The target is a YbaB/EbfC family DNA-binding protein from a Planctomycetaceae bacterium.

Target sequence: MFKSIGGLGNISSILSNMHNIGPKMKEVTVEMREQRIIATAGDGAVEVIINGIGEMQEIRVGDEARGHAHLEIWIIEATNIAGASAKREYAQAIQRVASEMNLNLPGLDSLLGSLTGGA

Starting minibinder sequence: SSEISEDRVERLLQALAALAIVILIFLRRQGDGSEEAFESALDALVDRLREAIEEGGGREEVEELIRRALERLLRIFREAARRSR

Structure prediction before any mutation:
């Protein structure tokens, strides 16, 4: 049966965990869609809320910010901060999945950083 | 050479798993359902690898199968990366 490799130890475990990659990644996506990530700009004048997969949920503009010359700049700033946070949260969730599967992925941090932070 | 093959098989499998995770990330960002097709292909690939090992395939034969799988996944990754841009 397993004559050439004898016992299969870690290899069998890795193969079993590879079957779970798809379902686990689906679980992460569902979890991340439920998350609310908040960022502000202009000392709280603008607040943006997105979920963990980067979908915009709310923008709140304070009364003092309405008509302010920097309003659009603050919206951009808060949105970019929230987006960067969502990318980091998603990368961290992927790392937790890899850790739970006992996958030793020494290049994964760099690859995830490039994918979540790159253009 | 053949004495380190079991460790090499393990490292190649971990590289394959890492690449599969990266591909799924890219495919999910596209939102067109292609991640489901890839999941099925990944399951079939894992089954083929398990079968090769269970049939008593030589360590070198299993390594070559994994290397071919890595090359295929790298091509899928490059295509997914183009579509993400």

Every structure and binding outcome here is predicted from a model of the interface, not measured.

Trial 1. What do L24F, I25F and R50L do to the starting design, the first baseline? Binder L24 touches target I21, binder I25 meets target M25, Y90 and I94, and binder R50 contacts target L15 and hydrogen-bonds to H19.

Result: The set is predicted to be neutral, and the baseline stands. F24 adds target G22 and M25, F25 trades target M25 for T116, and L50 loses the hydrogen bond. Gains and losses may cancel.

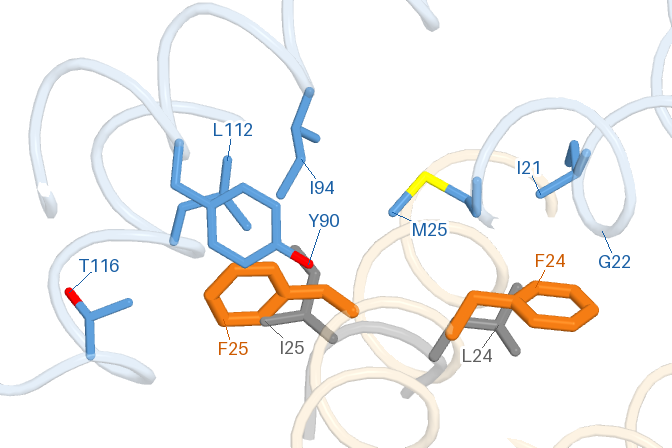
L24F and I25F near target I21, M25, Y90 and I94, with old side chains gray, new ones orange and target residues blue. Each close-up shows one of several predicted models, with close polar atoms joined by dashes; a bond that most other predictions lack is treated as absent in the text.

Trial 2. Binder A17 rests against target M18 and L103. What happens when A17S adds a hydroxyl?

Result: Computed binding goes up, and A17S joins the baseline. S17 keeps only target L103, while binder L24 gains target M25. The serine may let the helix settle differently, but the contacts do not clearly explain the gain.

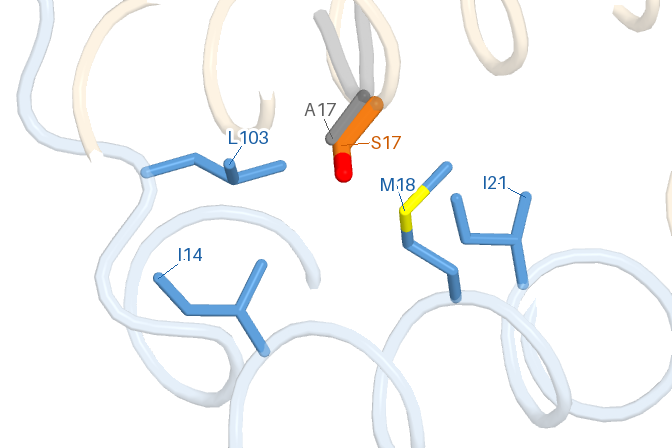
A17S with target I14, M18, I21 and L103.

Trial 3. How do L42R and D43Q fare, given that binder L42 touches target I21 and binder D43 touches target H19?

Result: The modelled interface deteriorates, and both are dropped. R42 hydrogen-bonds to the backbone of target M18, and Q43 to target H19, but binder E39 loses its salt bridge to target K26. The new bonds may not repay that loss or the cost of a charge beside nonpolar residues.

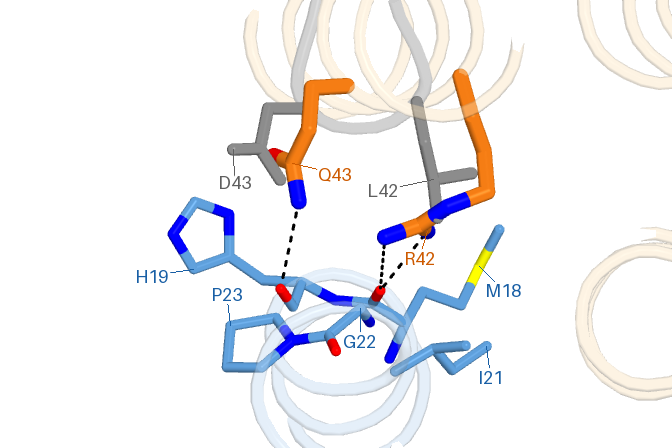
L42R and D43Q with target M18, H19 and I21.

Trial 4. Binder L24 now lies against target I21 and M25, and binder R59 against target F2. What follows from L24Y and R59K?

Result: Computed binding is about level, so neither is kept. Y24 exchanges target I21 for G22, and K59 has no lasting contact. As in trial 1, position 24 seems to accept an aromatic ring without evident profit.

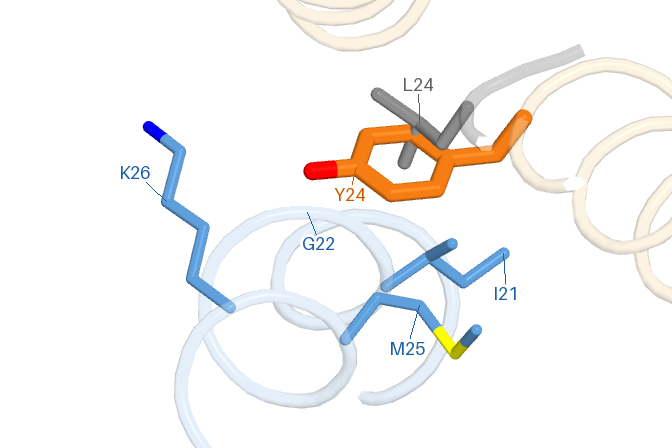
L24Y with target I21, G22, M25 and K26.

Trial 5. What is the effect of Q14F with R29M? Binder Q14 contacts target L103 and L105, and binder R29 hydrogen-bonds to the backbone of target L115.

Result: The pair is predicted to be deleterious and is discarded. F14 adds target I14, while M29 has no stable contact. Losing the arginine's reach or the glutamine's polarity could be responsible.

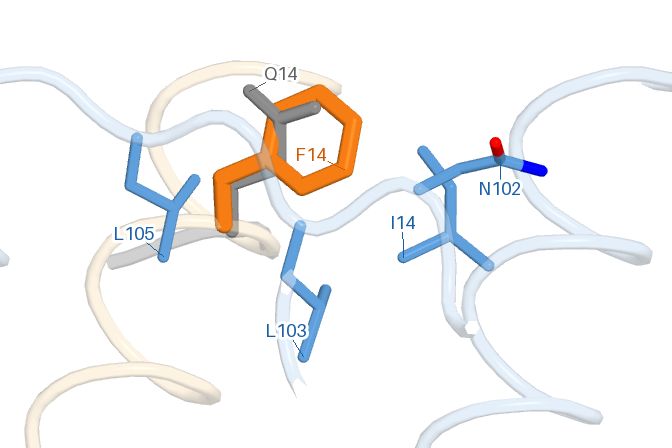
Q14F with target I14, L103 and L105.

Trial 6. In the binder's first helix, L13 sits against target I11, I14 and L15, and S17 against target L103. What comes of L13F and S17D?

Result: Computed binding goes down sharply, and the baseline is retained. The variant cannot be placed reliably on the target, so its contacts are unknown. A charged aspartate probably suits this hydrophobic surface poorly, and the ring may crowd it.

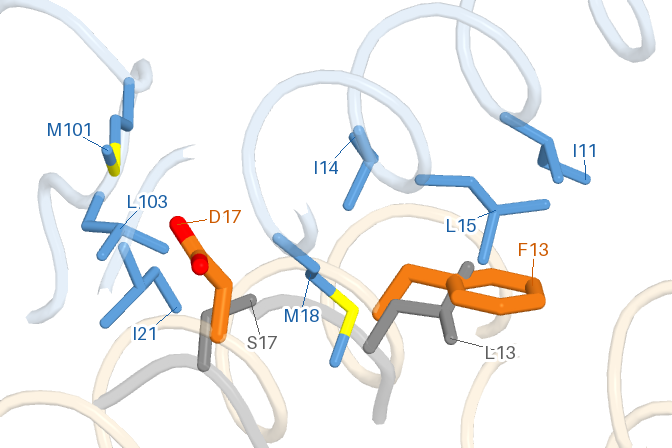
L13F and S17D, laid onto the earlier design's pose, with target I11, I14, L15, M18 and L103.

Trial 7. Binder E3 lies in a loop with no persistent target contact. Does E3Q matter?

Result: The mutation is predicted to be neutral and is not adopted. Q3 also finds no partner. Binder R29 loses its hydrogen bond to target L115, which suggests that this bond alone is worth little.

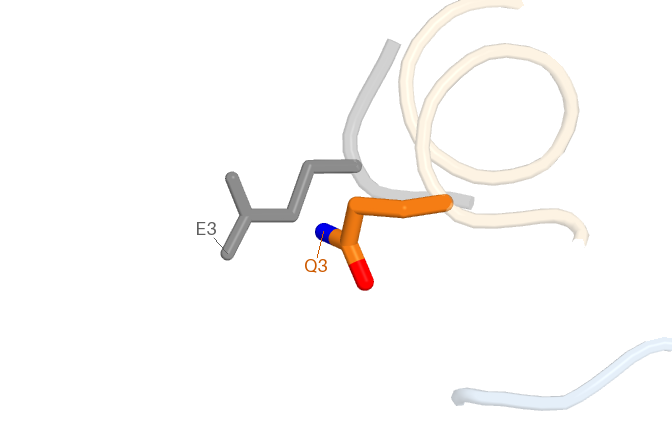
E3Q, with no target residue near enough to draw.

Trial 8. What do L16M, I25V and D47A do together? Binder L16 touches target M18, binder I25 touches target I94, and binder D47 has no regular partner.

Result: Computed binding hardly moves, and the baseline stays. M16 and V25 keep the same partners, and A47 has none. Although binder I21 and L24 lose target M25, these conservative hydrophobic swaps appear tolerable.

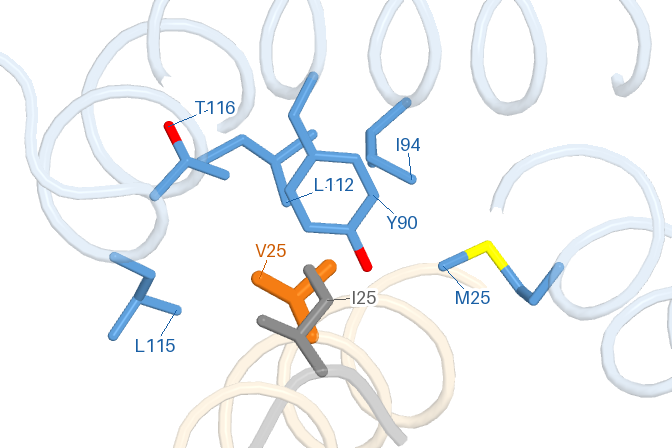
I25V with target M25, Y90 and I94.

Trial 9. Binder L13 contacts target I11, I14 and L15, while binder Q14 contacts target L103 and L105. How does the design respond to L13V and Q14R?

Result: The modelled interface deteriorates, so the pair is set aside. V13 no longer reaches target I11. R14 lies against target I14 and L103 and hydrogen-bonds to the N102 backbone. Thinner packing at position 13 is a plausible cost, though this trial cannot separate the mutations.

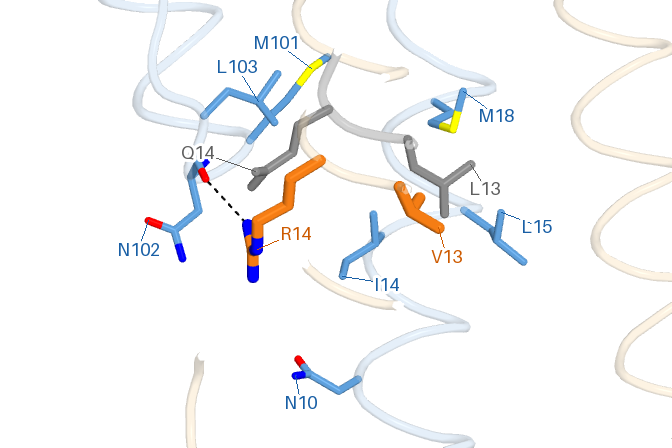
L13V and Q14R with target I14, L15, N102 and L103.

Trial 10. What happens with E6K, I21S and V22S? Binder E6 grazes target G6 and G7, binder I21 meets target I21 and M25, and binder V22 meets target L111 and L115.

Result: The set is predicted to be strongly deleterious and is rejected. No dependable bound arrangement emerges. Two small polar serines probably strip hydrophobic packing from the middle of the interface, although the charge reversal may contribute.

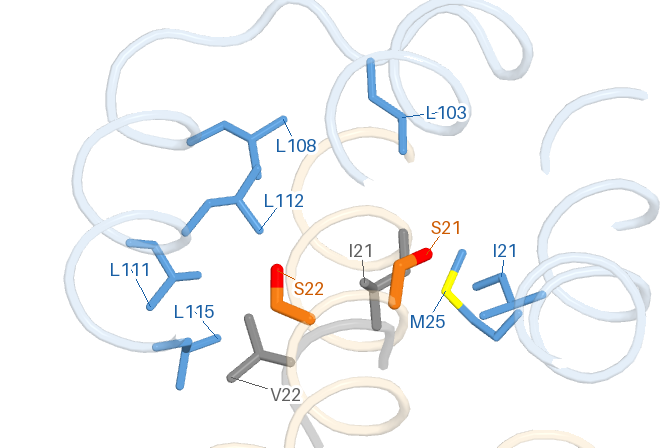
I21S and V22S with target I21, M25, L111 and L115.

Trial 11. Binder I25 rests on target I94. What does the smaller, more polar side chain of I25T do?

Result: Computed binding stays about the same, and isoleucine remains. T25 only brushes target I94 and its surroundings, while binder I21 gains target A98. Close packing at position 25 seems dispensable, perhaps because its neighbours adjust.

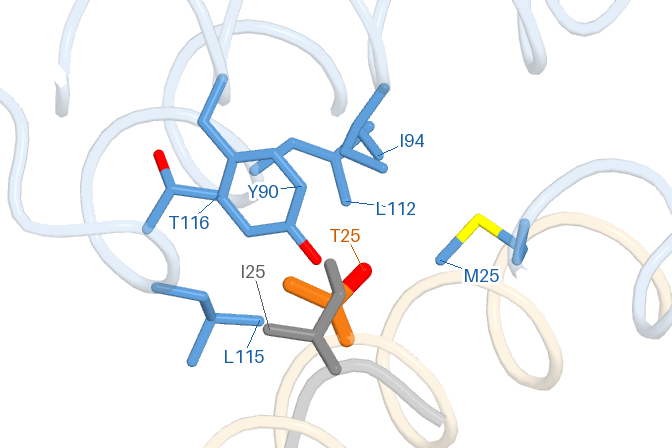
I25T with target M25, I94, L112, L115 and T116.

Trial 12. How do R29M and E39D fare? Binder R29 hydrogen-bonds to the backbone of target L115, and binder E39 touches target G22 and forms a salt bridge with K26.

Result: Computed binding goes down, and neither is carried forward. M29 just skims target L115, and D39 skims target G22 without the salt bridge, probably because aspartate is too short. R29M also appears in trial 5, so either mutation could carry the cost.

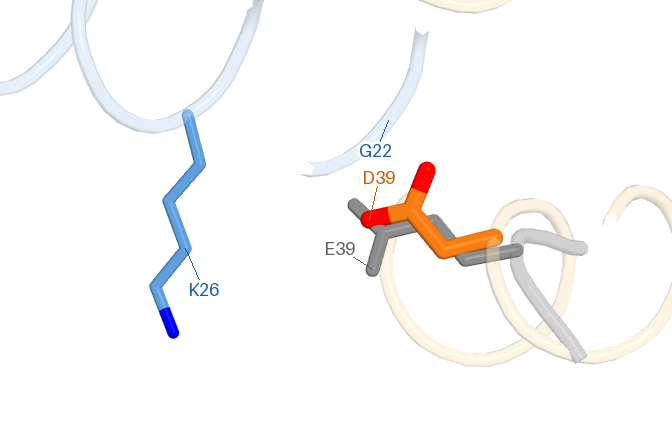
E39D with target G22 and K26.

Trial 13. On the binder's second helix, V46 touches target L15 and M18, D47 has no steady partner, and L49 touches target L15. What do V46L, D47H and L49W bring?

Result: The modelled interface deteriorates greatly, and the baseline holds. L46 exchanges target L15 for H19, W49 stays on target L15, and H47 remains unengaged. Binder L42 loses target I21. The added bulk may push this helix out of position.

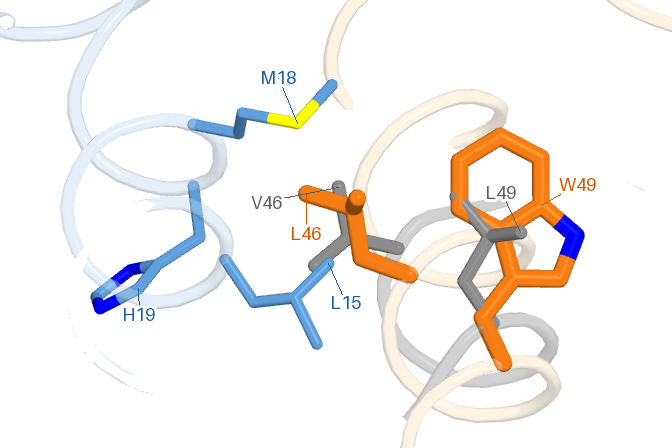
V46L and L49W with target L15, M18 and H19.

Trial 14. What follows from A20E, I25L and R50K? Binder A20 lightly touches target I21, binder I25 contacts target I94, and binder R50 contacts target L15.

Result: Computed binding goes down steeply, and all are dropped. L25 adds target M25 and Y90, and K50 keeps its partner. E20 presses against target I21, while binder L42 loses that residue and binder E39 loses its salt bridge. A carboxylate against a hydrophobic side chain is the likeliest cause, though it is not tested alone.

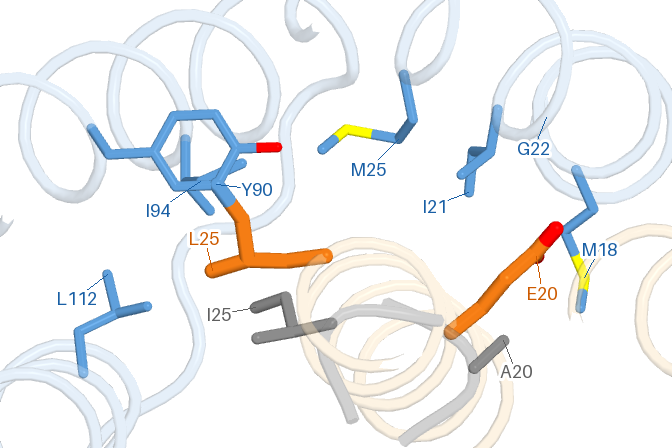
A20E and I25L with target I21, M25, Y90 and I94.

Trial 15. Binder R28 leans on target T29. What happens when R28Q removes its charge?

Result: The change is predicted to be neutral, and arginine stays. Q28 hydrogen-bonds to target T29 and touches M25, so a positive charge seems unnecessary here.

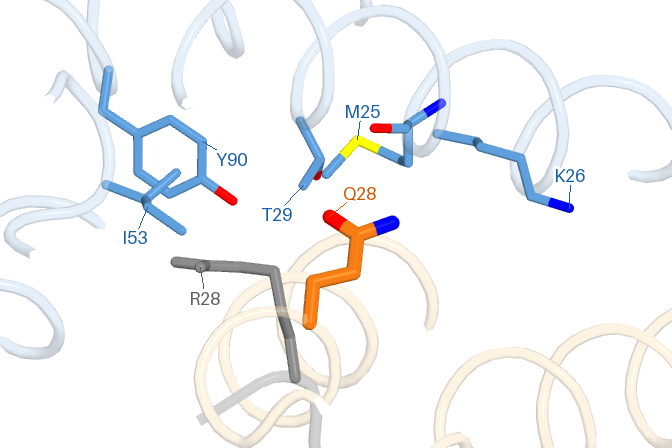
R28Q with target M25, K26, T29 and Y90.

Trial 16. What does E6I do in the binder loop where E6 makes glancing contact with target G6 and G7?

Result: Computed binding is essentially unchanged, and the mutation is not kept. I6 settles against target F2 and G7. Packing between two probably flexible chain ends may add little.

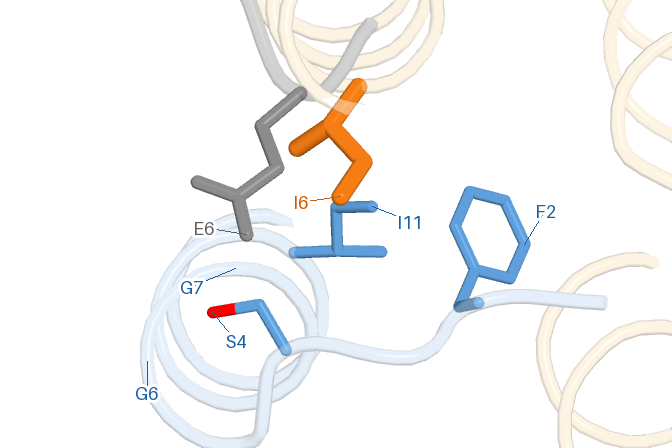
E6I with target F2, G6 and G7.

Trial 17. Binder Q14 contacts target L103 and L105, and binder I53 only grazes target L8, I11 and L15. What comes of Q14R with I53V?

Result: The modelled interface improves, and both enter the baseline. R14 again touches target I14 and L103 and hydrogen-bonds to the N102 backbone, while V53 fits against target I11. Arginine may suit this spot by offering a nonpolar stem and a polar tip. Neither mutation is isolated, but the outcome points to L13V as the liability in trial 9.

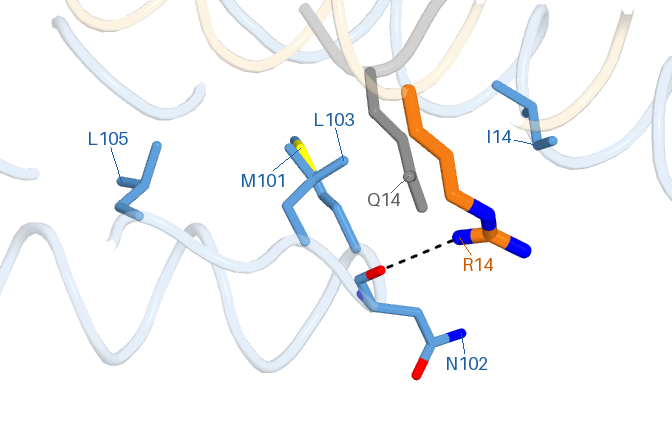
Q14R with target I14, N102, L103 and L105.

Trial 18. What is the effect of E3Q, V22L and F26L? Binder E3 has no lasting contact, binder V22 touches target L111, and binder F26 touches target L111 and L115.

Result: The set is predicted to be beneficial and becomes part of the baseline. Both leucines contact target L111, binder I21 gains target L105, and Q3 stays unengaged. Since E3Q alone is neutral in trial 7, one or both leucines probably fit this leucine-rich stretch of the target better.

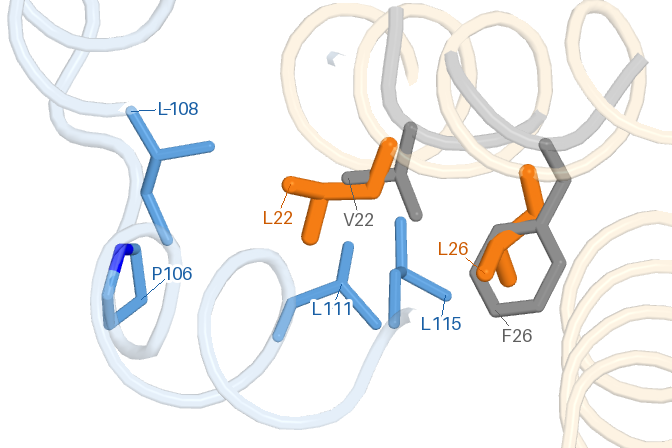
V22L and F26L with target L108, L111 and L115.

Trial 19. R59, on the binder's third helix, lies against target F2. What does R59L do?

Result: Computed binding holds roughly steady, and the baseline is unchanged. L59 leaves target F2 and only brushes I11. Together with trial 4, this suggests that the arginine's contact contributes little.

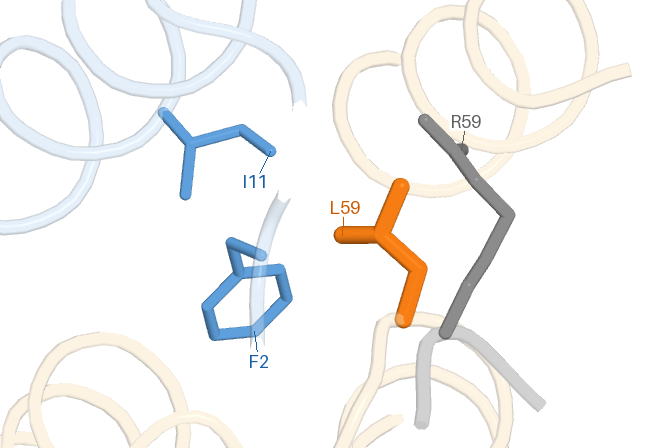
R59L with target F2 and I11.

The best design is the one from trial 18, carrying E3Q, Q14R, A17S, V22L, F26L and I53V. Its computed binding is far better than that of the starting design, and its interface is modelled with confidence.

Final sequence: SSQISEDRVERLLRALSALAILILILLRRQGDGSEEAFESALDALVDRLREAVEEGGGREEVEELIRRALERLLRIFREAARRSR

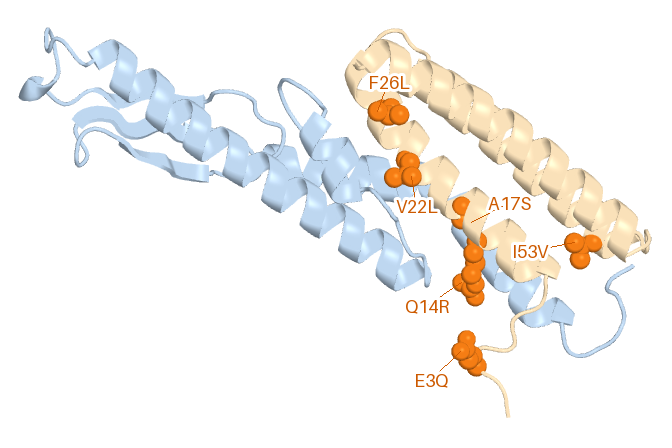
The whole final complex, with the target pale blue, the binder pale orange and side chains that differ from the start as orange spheres.

The predictions favor a binder that covers this target's hydrophobic surface with medium-sized aliphatic side chains. On the first helix, binder L13 meets target I14 and L15, binder L16 meets target M18, binder I21 meets target I21, M25 and L105, and binder L22 and L26 meet target L111. On the second, binder L42, V46, L49 and V53 follow the target from I21 back through M18 and L15 to I11 and F2.

Among polar residues, the predictions favor a small, uncharged serine at binder position 17, the only gain traced to a single mutation. They also appear to favor long side chains that reach polar partners: binder R14 to the backbone of target N102, binder R29 to the backbone of target T116 and A119, and binder E39 to target K26. Binder positions 3, 6, 24, 25, 28 and 59 look tolerant of change.

What to avoid is inferred from combined mutations, so it is less certain. The predictions disfavor acidic residues at binder positions 17 and 20, serines at 21 and 22, a smaller or aromatic residue at 13, extra bulk at 46 and 49, and changes that remove R29 or break the E39 salt bridge. New contacts alone are a poor guide to computed binding, especially when they displace existing ones.